Researcher: The binder covers a helix and a neighbouring strand on the surface of a bacterial DUF302 domain-containing protein.

The target sequence is: MSYHFTVTLTCPFDEALEKATAALKAKGLGVLTTINVQNAMKEKLGEDINPYMILGACSPSHAFKAIQAEDKIGVMLPCNVLVQQKDDGKIEISIVDPVASMSAIHNDALGEVALEVQSLLKGVARDLEASA

The starting nanobody is: QVQLVESGGGLVQPGGSLRLSCVDSRSISNIIYDNWYRQAPGKERELVAALVNGRYPVYADSVKGRFTISRDNAKNTVYLQMRDLKPEDTAVYYCNLEQEGRWFDSPWGQGTQVTVSS

Folding the sequences together gives this model.
């Protein structure tokens, strides 16, 4: 079972990062946190990797519904989106599939929220493909 | 304490133009989004435009091609230039800024009323 949707862009990494951040906002899933994994690997381990950014995105209304349905759901939030530069210079944007990521949680009320968020994230993927 | 002040609203005929301003009296770092939202009577507040990292605009489908968001860093001011206004654009318009790590914590101002009627 796949746990992500992935889109490929050919623009520079910084531009792809801005596009992903904007596409998420347009669907109501604003980015609230970022982790620069490339910098972290260099600083913590002295290891060189390609650019790798984790974006934590969230829809406040959907997060509220999810917390009401499952009070510990915050361990699965926010929705992570990756922006990676590949060895050939292309950029991959990988978006979590919340239906897959929450599949181990047996709570029917979460199912509706997960499907709604999945629909929004599929929209983000489509918008990014169209901008490619 | 007032942190963001919206202005520039008013009454305008269909097809008219207005430019909204949002002045930020504080210097805030790590801003991801400069936003304009609107709320019509009986409706939920909706995103109209956002400016990612002060550079990359995103617009609601209903305003694409008619509205332009921009920022003047020297004045700490975010603008929404509205052209070809329609009655359905009638709403109170609000700005806010989203910083990294400040989720659910952005205060709303009083907004500025835009009314489009003949």

Numbering runs sequentially along each chain, with no antibody scheme. What happens with A50Q in the binder's CDR2?

Modeller: All the structures here, like every gain, loss or neutral result, are estimates from computation rather than measurements. For A50Q, the predicted effect is strongly negative. A50 lies against target K25, and the candidate has no reliable binding arrangement, so glutamine probably needs more room than exists there.

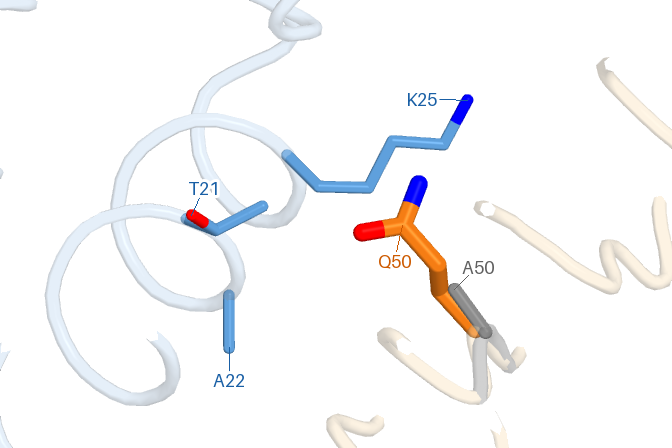
A50Q overlaid on the earlier design's pose near target T21, A22 and K25, with the old side chain gray, the new one orange and target residues blue. These views use one predicted model apiece and draw its polar contacts as dashes; only those that persist from model to model count as bonds in the text.

Researcher: What about F104S in CDR3?

Modeller: Computed binding is about level. F104 touches target P60, while serine keeps no consistent contact, suggesting that the ring contributes little. The starting design remains our reference for comparison.

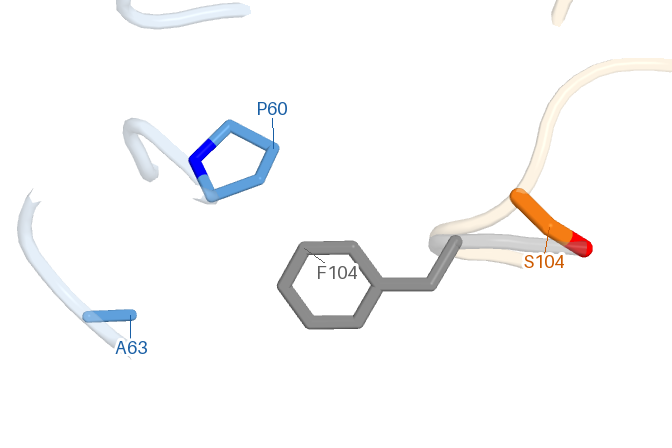
F104S with target P60 and A63.

Researcher: And Y33D in CDR1, together with F104M?

Modeller: Computed binding goes down sharply, and the complex becomes uncertain. Binder Y33 rests against target T21, K25, G30 and V31 and hydrogen-bonds to the backbone of T21 and V31. Short, charged aspartate seems a poor substitute. Since position 104 tolerates serine, I suspect Y33D, though this candidate doesn't separate the replacements.

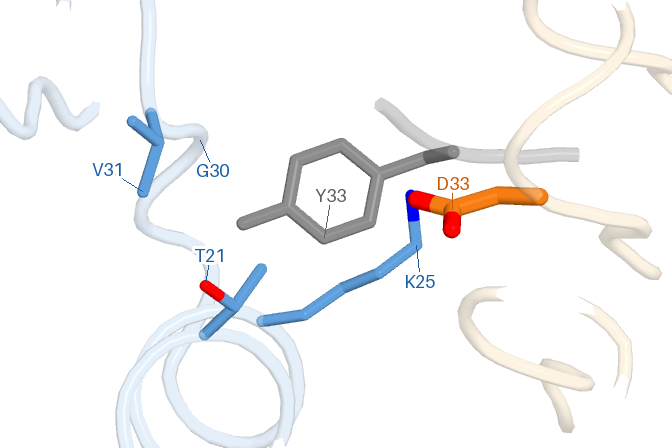
Y33D with target T21, K25, G30 and V31.

Researcher: How does N53Y with Y56L, both in CDR2, compare?

Modeller: The predicted effect is positive, making this the new reference. N53 only grazes target E18, whereas tyrosine settles against T21. Leucine at 56 keeps the old tyrosine's contacts with target E18 and A22, though not K19. Broader coverage of the helix may help, but neither replacement can take the credit alone.

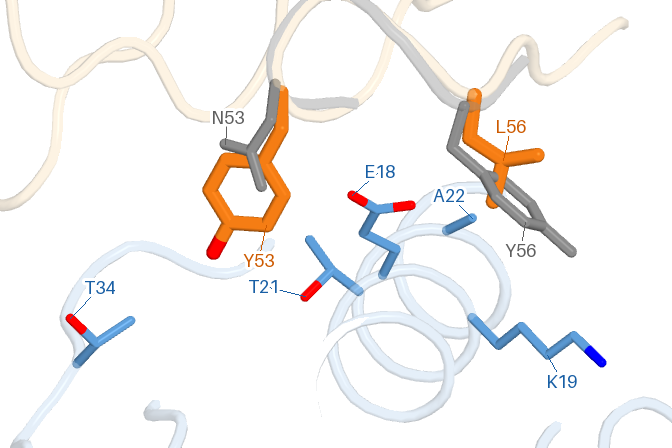
N53Y and Y56L with target E18, K19, T21, A22 and T34.

Researcher: What does Y33F do to that reference?

Modeller: Computed binding goes down. Phenylalanine touches the same target residues, but without the hydroxyl it loses the hydrogen bonds to the T21 and V31 backbone. Those bonds evidently add something the ring alone cannot.

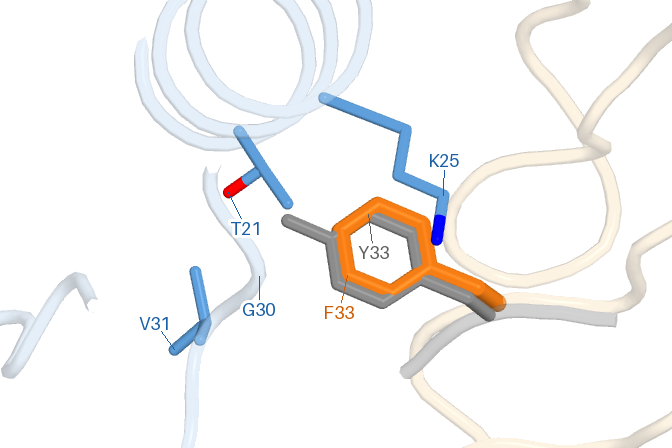
Y33F with target T21, K25, G30 and V31.

Researcher: Suppose we combine L56F with E98Q in CDR3?

Modeller: The pair has a negative predicted effect. Binder E98 forms a salt bridge with target K25; neutral glutamine gives that up and only brushes target V31 and L32. Phenylalanine at 56 keeps E18 and trades A22 for K19.

Elsewhere, binder N35 loses its hydrogen bond to K25, A50 leaves K25, and V58 leaves target A26. In exchange, binder I32 reaches target L32 and Y53 hydrogen-bonds to T21. The lost charge pairing is a plausible cause, but either replacement could contribute.

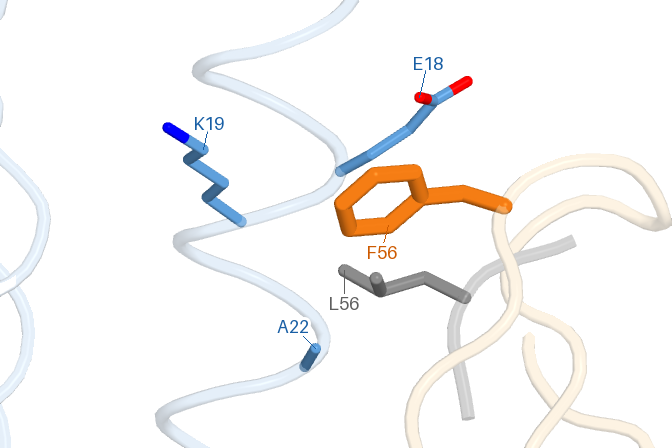
L56F with target E18, K19 and A22.

Researcher: And E100D, also in CDR3?

Modeller: Computed binding goes up, and this candidate becomes the reference. Glutamate touches target T33 and hydrogen-bonds to the backbone of T34. Aspartate keeps that bond, lies against both threonines and hydrogen-bonds to their side chains. The same charge on a shorter arm seems better placed for these hydroxyls. Binder Y53 also gains contact with E18 and a hydrogen bond to T21.

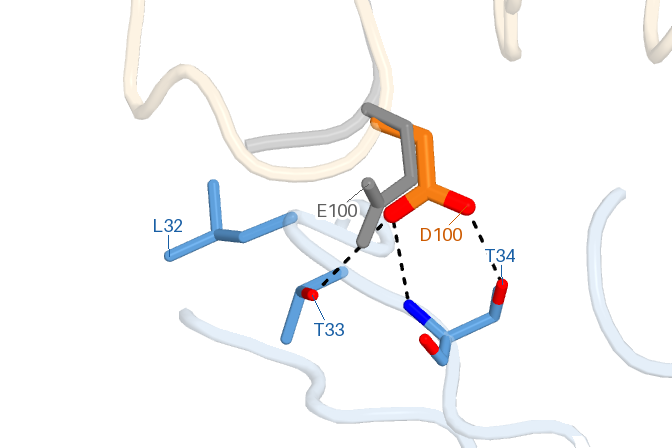
E100D with target L32, T33 and T34.

Researcher: What comes of V58T in CDR2?

Modeller: The predicted effect is neutral, so the reference keeps valine. V58 meets target A22 and A26, while the more polar threonine only skims A22. Binder Y53 gains target L17, but N35 and A50 lose K25, and L56 loses A22. The contacts don't explain why those losses cost so little.

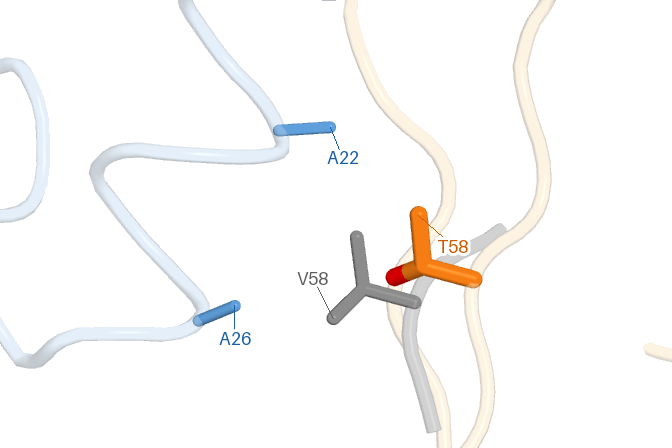
V58T with target A22 and A26.

Researcher: How about G101A in CDR3?

Modeller: Computed binding goes down. Both residues make a backbone-to-backbone hydrogen bond with target L32, so the contacts offer no explanation. The loop may favor a shape that glycine adopts more easily.

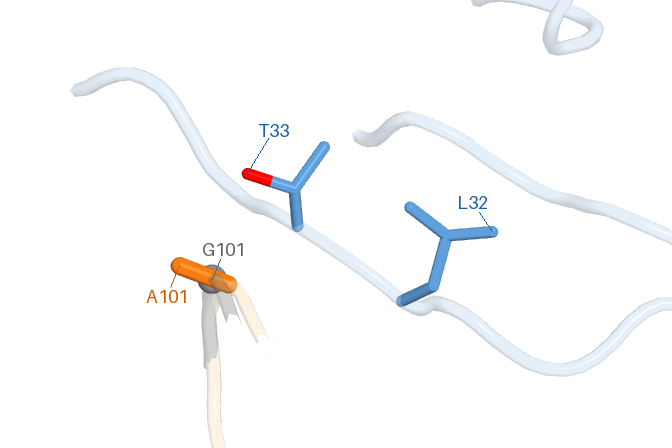
G101A with target L32 and T33.

Researcher: What is the result for Y33W?

Modeller: A large negative predicted effect, with no dependable placement of the nanobody. Tryptophan is bulkier and probably cannot fit between the target's helix and strand while reproducing tyrosine's backbone hydrogen bonds.

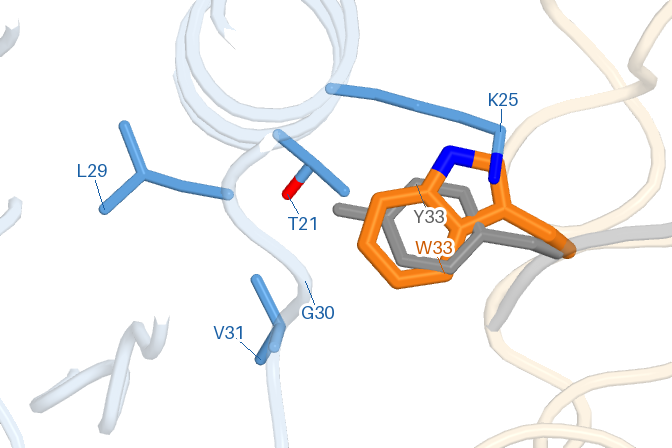
Y33W with target T21, K25, L29, G30 and V31.

Researcher: And Y33H?

Modeller: Computed binding goes down steeply, and the binding mode is unresolved. Histidine can form hydrogen bonds, but it is shorter than tyrosine and may fail to reach the backbone of target T21 and V31.

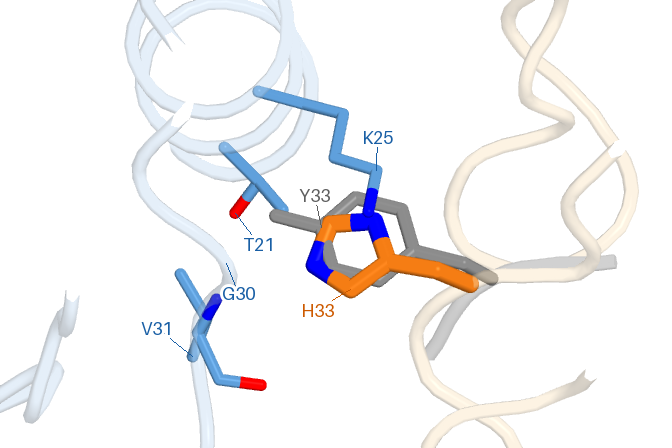
Y33H with target T21, K25, G30 and V31.

Researcher: What happens with V52Y in CDR2?

Modeller: The predicted effect is strongly negative. Valine sits against target T21 and A22, and with tyrosine no trustworthy complex emerges. A large ring probably crowds the helix.

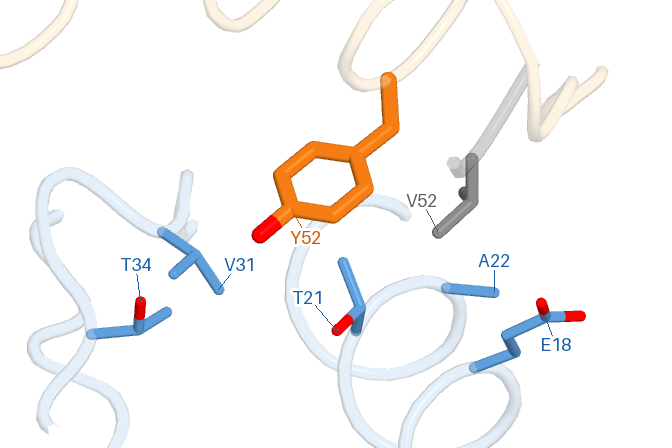
V52Y with target E18, T21, A22, V31 and T34.

Researcher: Take I32W and N35R together, both in CDR1.

Modeller: Computed binding goes down a long way, leaving the new contacts uncertain. In the reference, binder I32 touches target V31, and N35 hydrogen-bonds to K25. Both replacements add bulk, and arginine would bring a positive charge near that lysine. Either or both could be responsible.

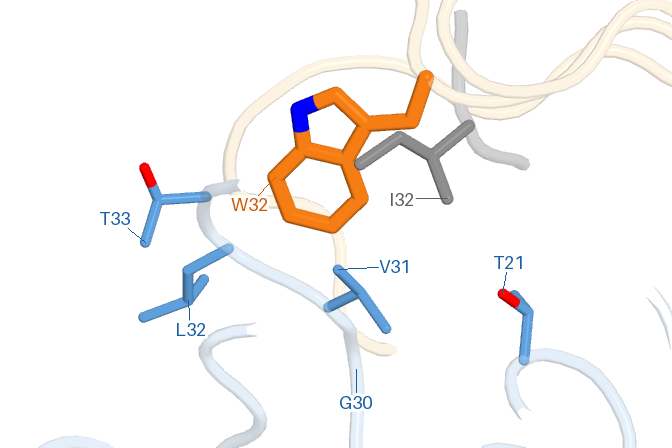
I32W with target T21, G30, V31, L32 and T33.

Researcher: How does Y33M fare?

Modeller: Its predicted effect is negative and large, with no convincing fit to the target. Methionine offers neither a flat ring nor a hydroxyl. Phenylalanine's milder loss suggests that the ring's shape matters alongside the hydrogen bonds.

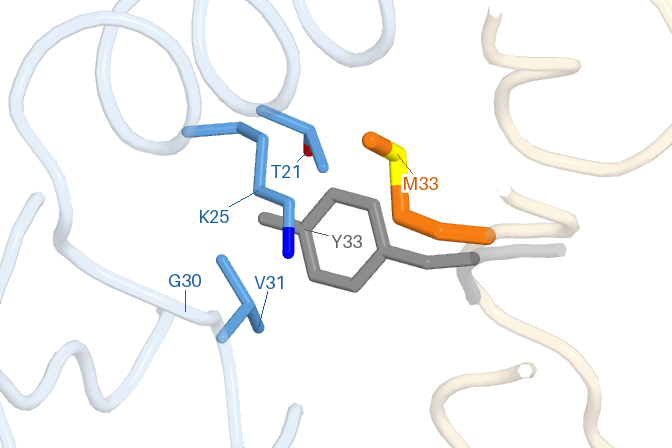
Y33M with target T21, K25, G30 and V31.

Researcher: And V52A?

Modeller: Computed binding goes up, so the reference now carries alanine. It touches target T21 and A22 just as valine does, so the contacts alone don't explain the gain. Given the result with tyrosine, I infer a tight space where a smaller side chain sits more comfortably.

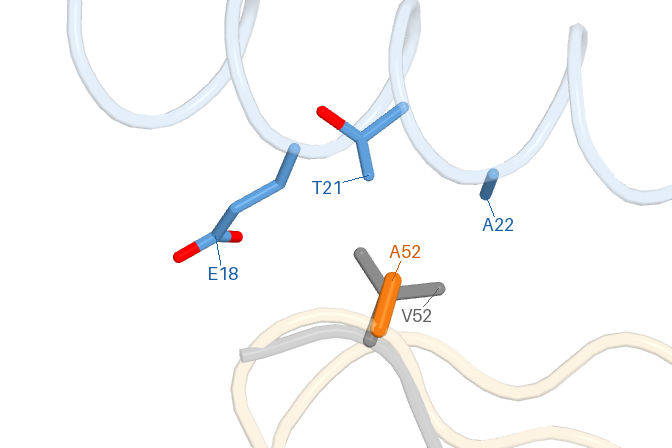
V52A with target E18, T21 and A22.

Researcher: What about L56R?

Modeller: The predicted effect is strongly negative, and the nanobody's position is uncertain. In this reference, leucine lies across target E18, K19 and A22. Arginine might pair with E18, but it would also put positive charge near K19 and binder R55, on a patch that seems to suit uncharged side chains.

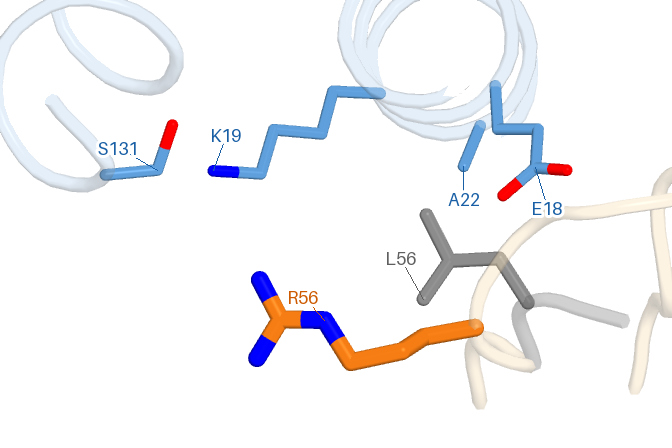
L56R overlaid on the earlier design's pose near target E18, K19, A22 and S131.

Researcher: Which design comes out best overall?

Modeller: The one carrying V52A, N53Y, Y56L and E100D. Its computed binding is far above the start's, and its interface is predicted with confidence.

Its sequence is: QVQLVESGGGLVQPGGSLRLSCVDSRSISNIIYDNWYRQAPGKERELVAALAYGRLPVYADSVKGRFTISRDNAKNTVYLQMRDLKPEDTAVYYCNLEQDGRWFDSPWGQGTQVTVSS

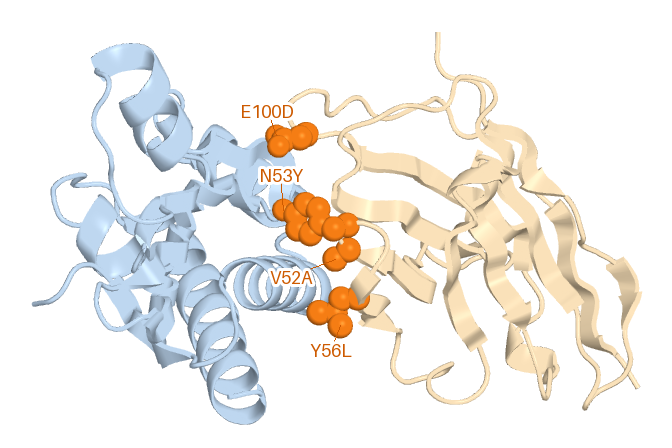
The whole final complex, with the target pale blue, the binder pale orange and side chains that differ from the start as orange spheres.

Researcher: So what does this target want from a binder?

Modeller: The predictions favor tyrosine at binder position 33, bridging helix and strand with its ring and hydrogen-bonding to the target backbone. They also favor keeping the surroundings of target K25: a salt bridge from E98, hydrogen bonds from N35 and framework Y37, and contact from A50 and framework L47.

Along the helix, the favored design has alanines at 50 and 52, Y53 and L56 as a pair, and R55 in a salt bridge with target E18. Along the strand, it has a short acidic side chain at 100 for target T33 and T34, and glycine at 101 beside target L32. Binder positions 58 and 104 look more forgiving, accepting threonine and serine respectively.

The predictions argue against bulk at binder 50 or 52, arginine at 56, alanine at 101 and every substitute tried for Y33, as well as the combinations I32W with N35R and L56F with E98Q.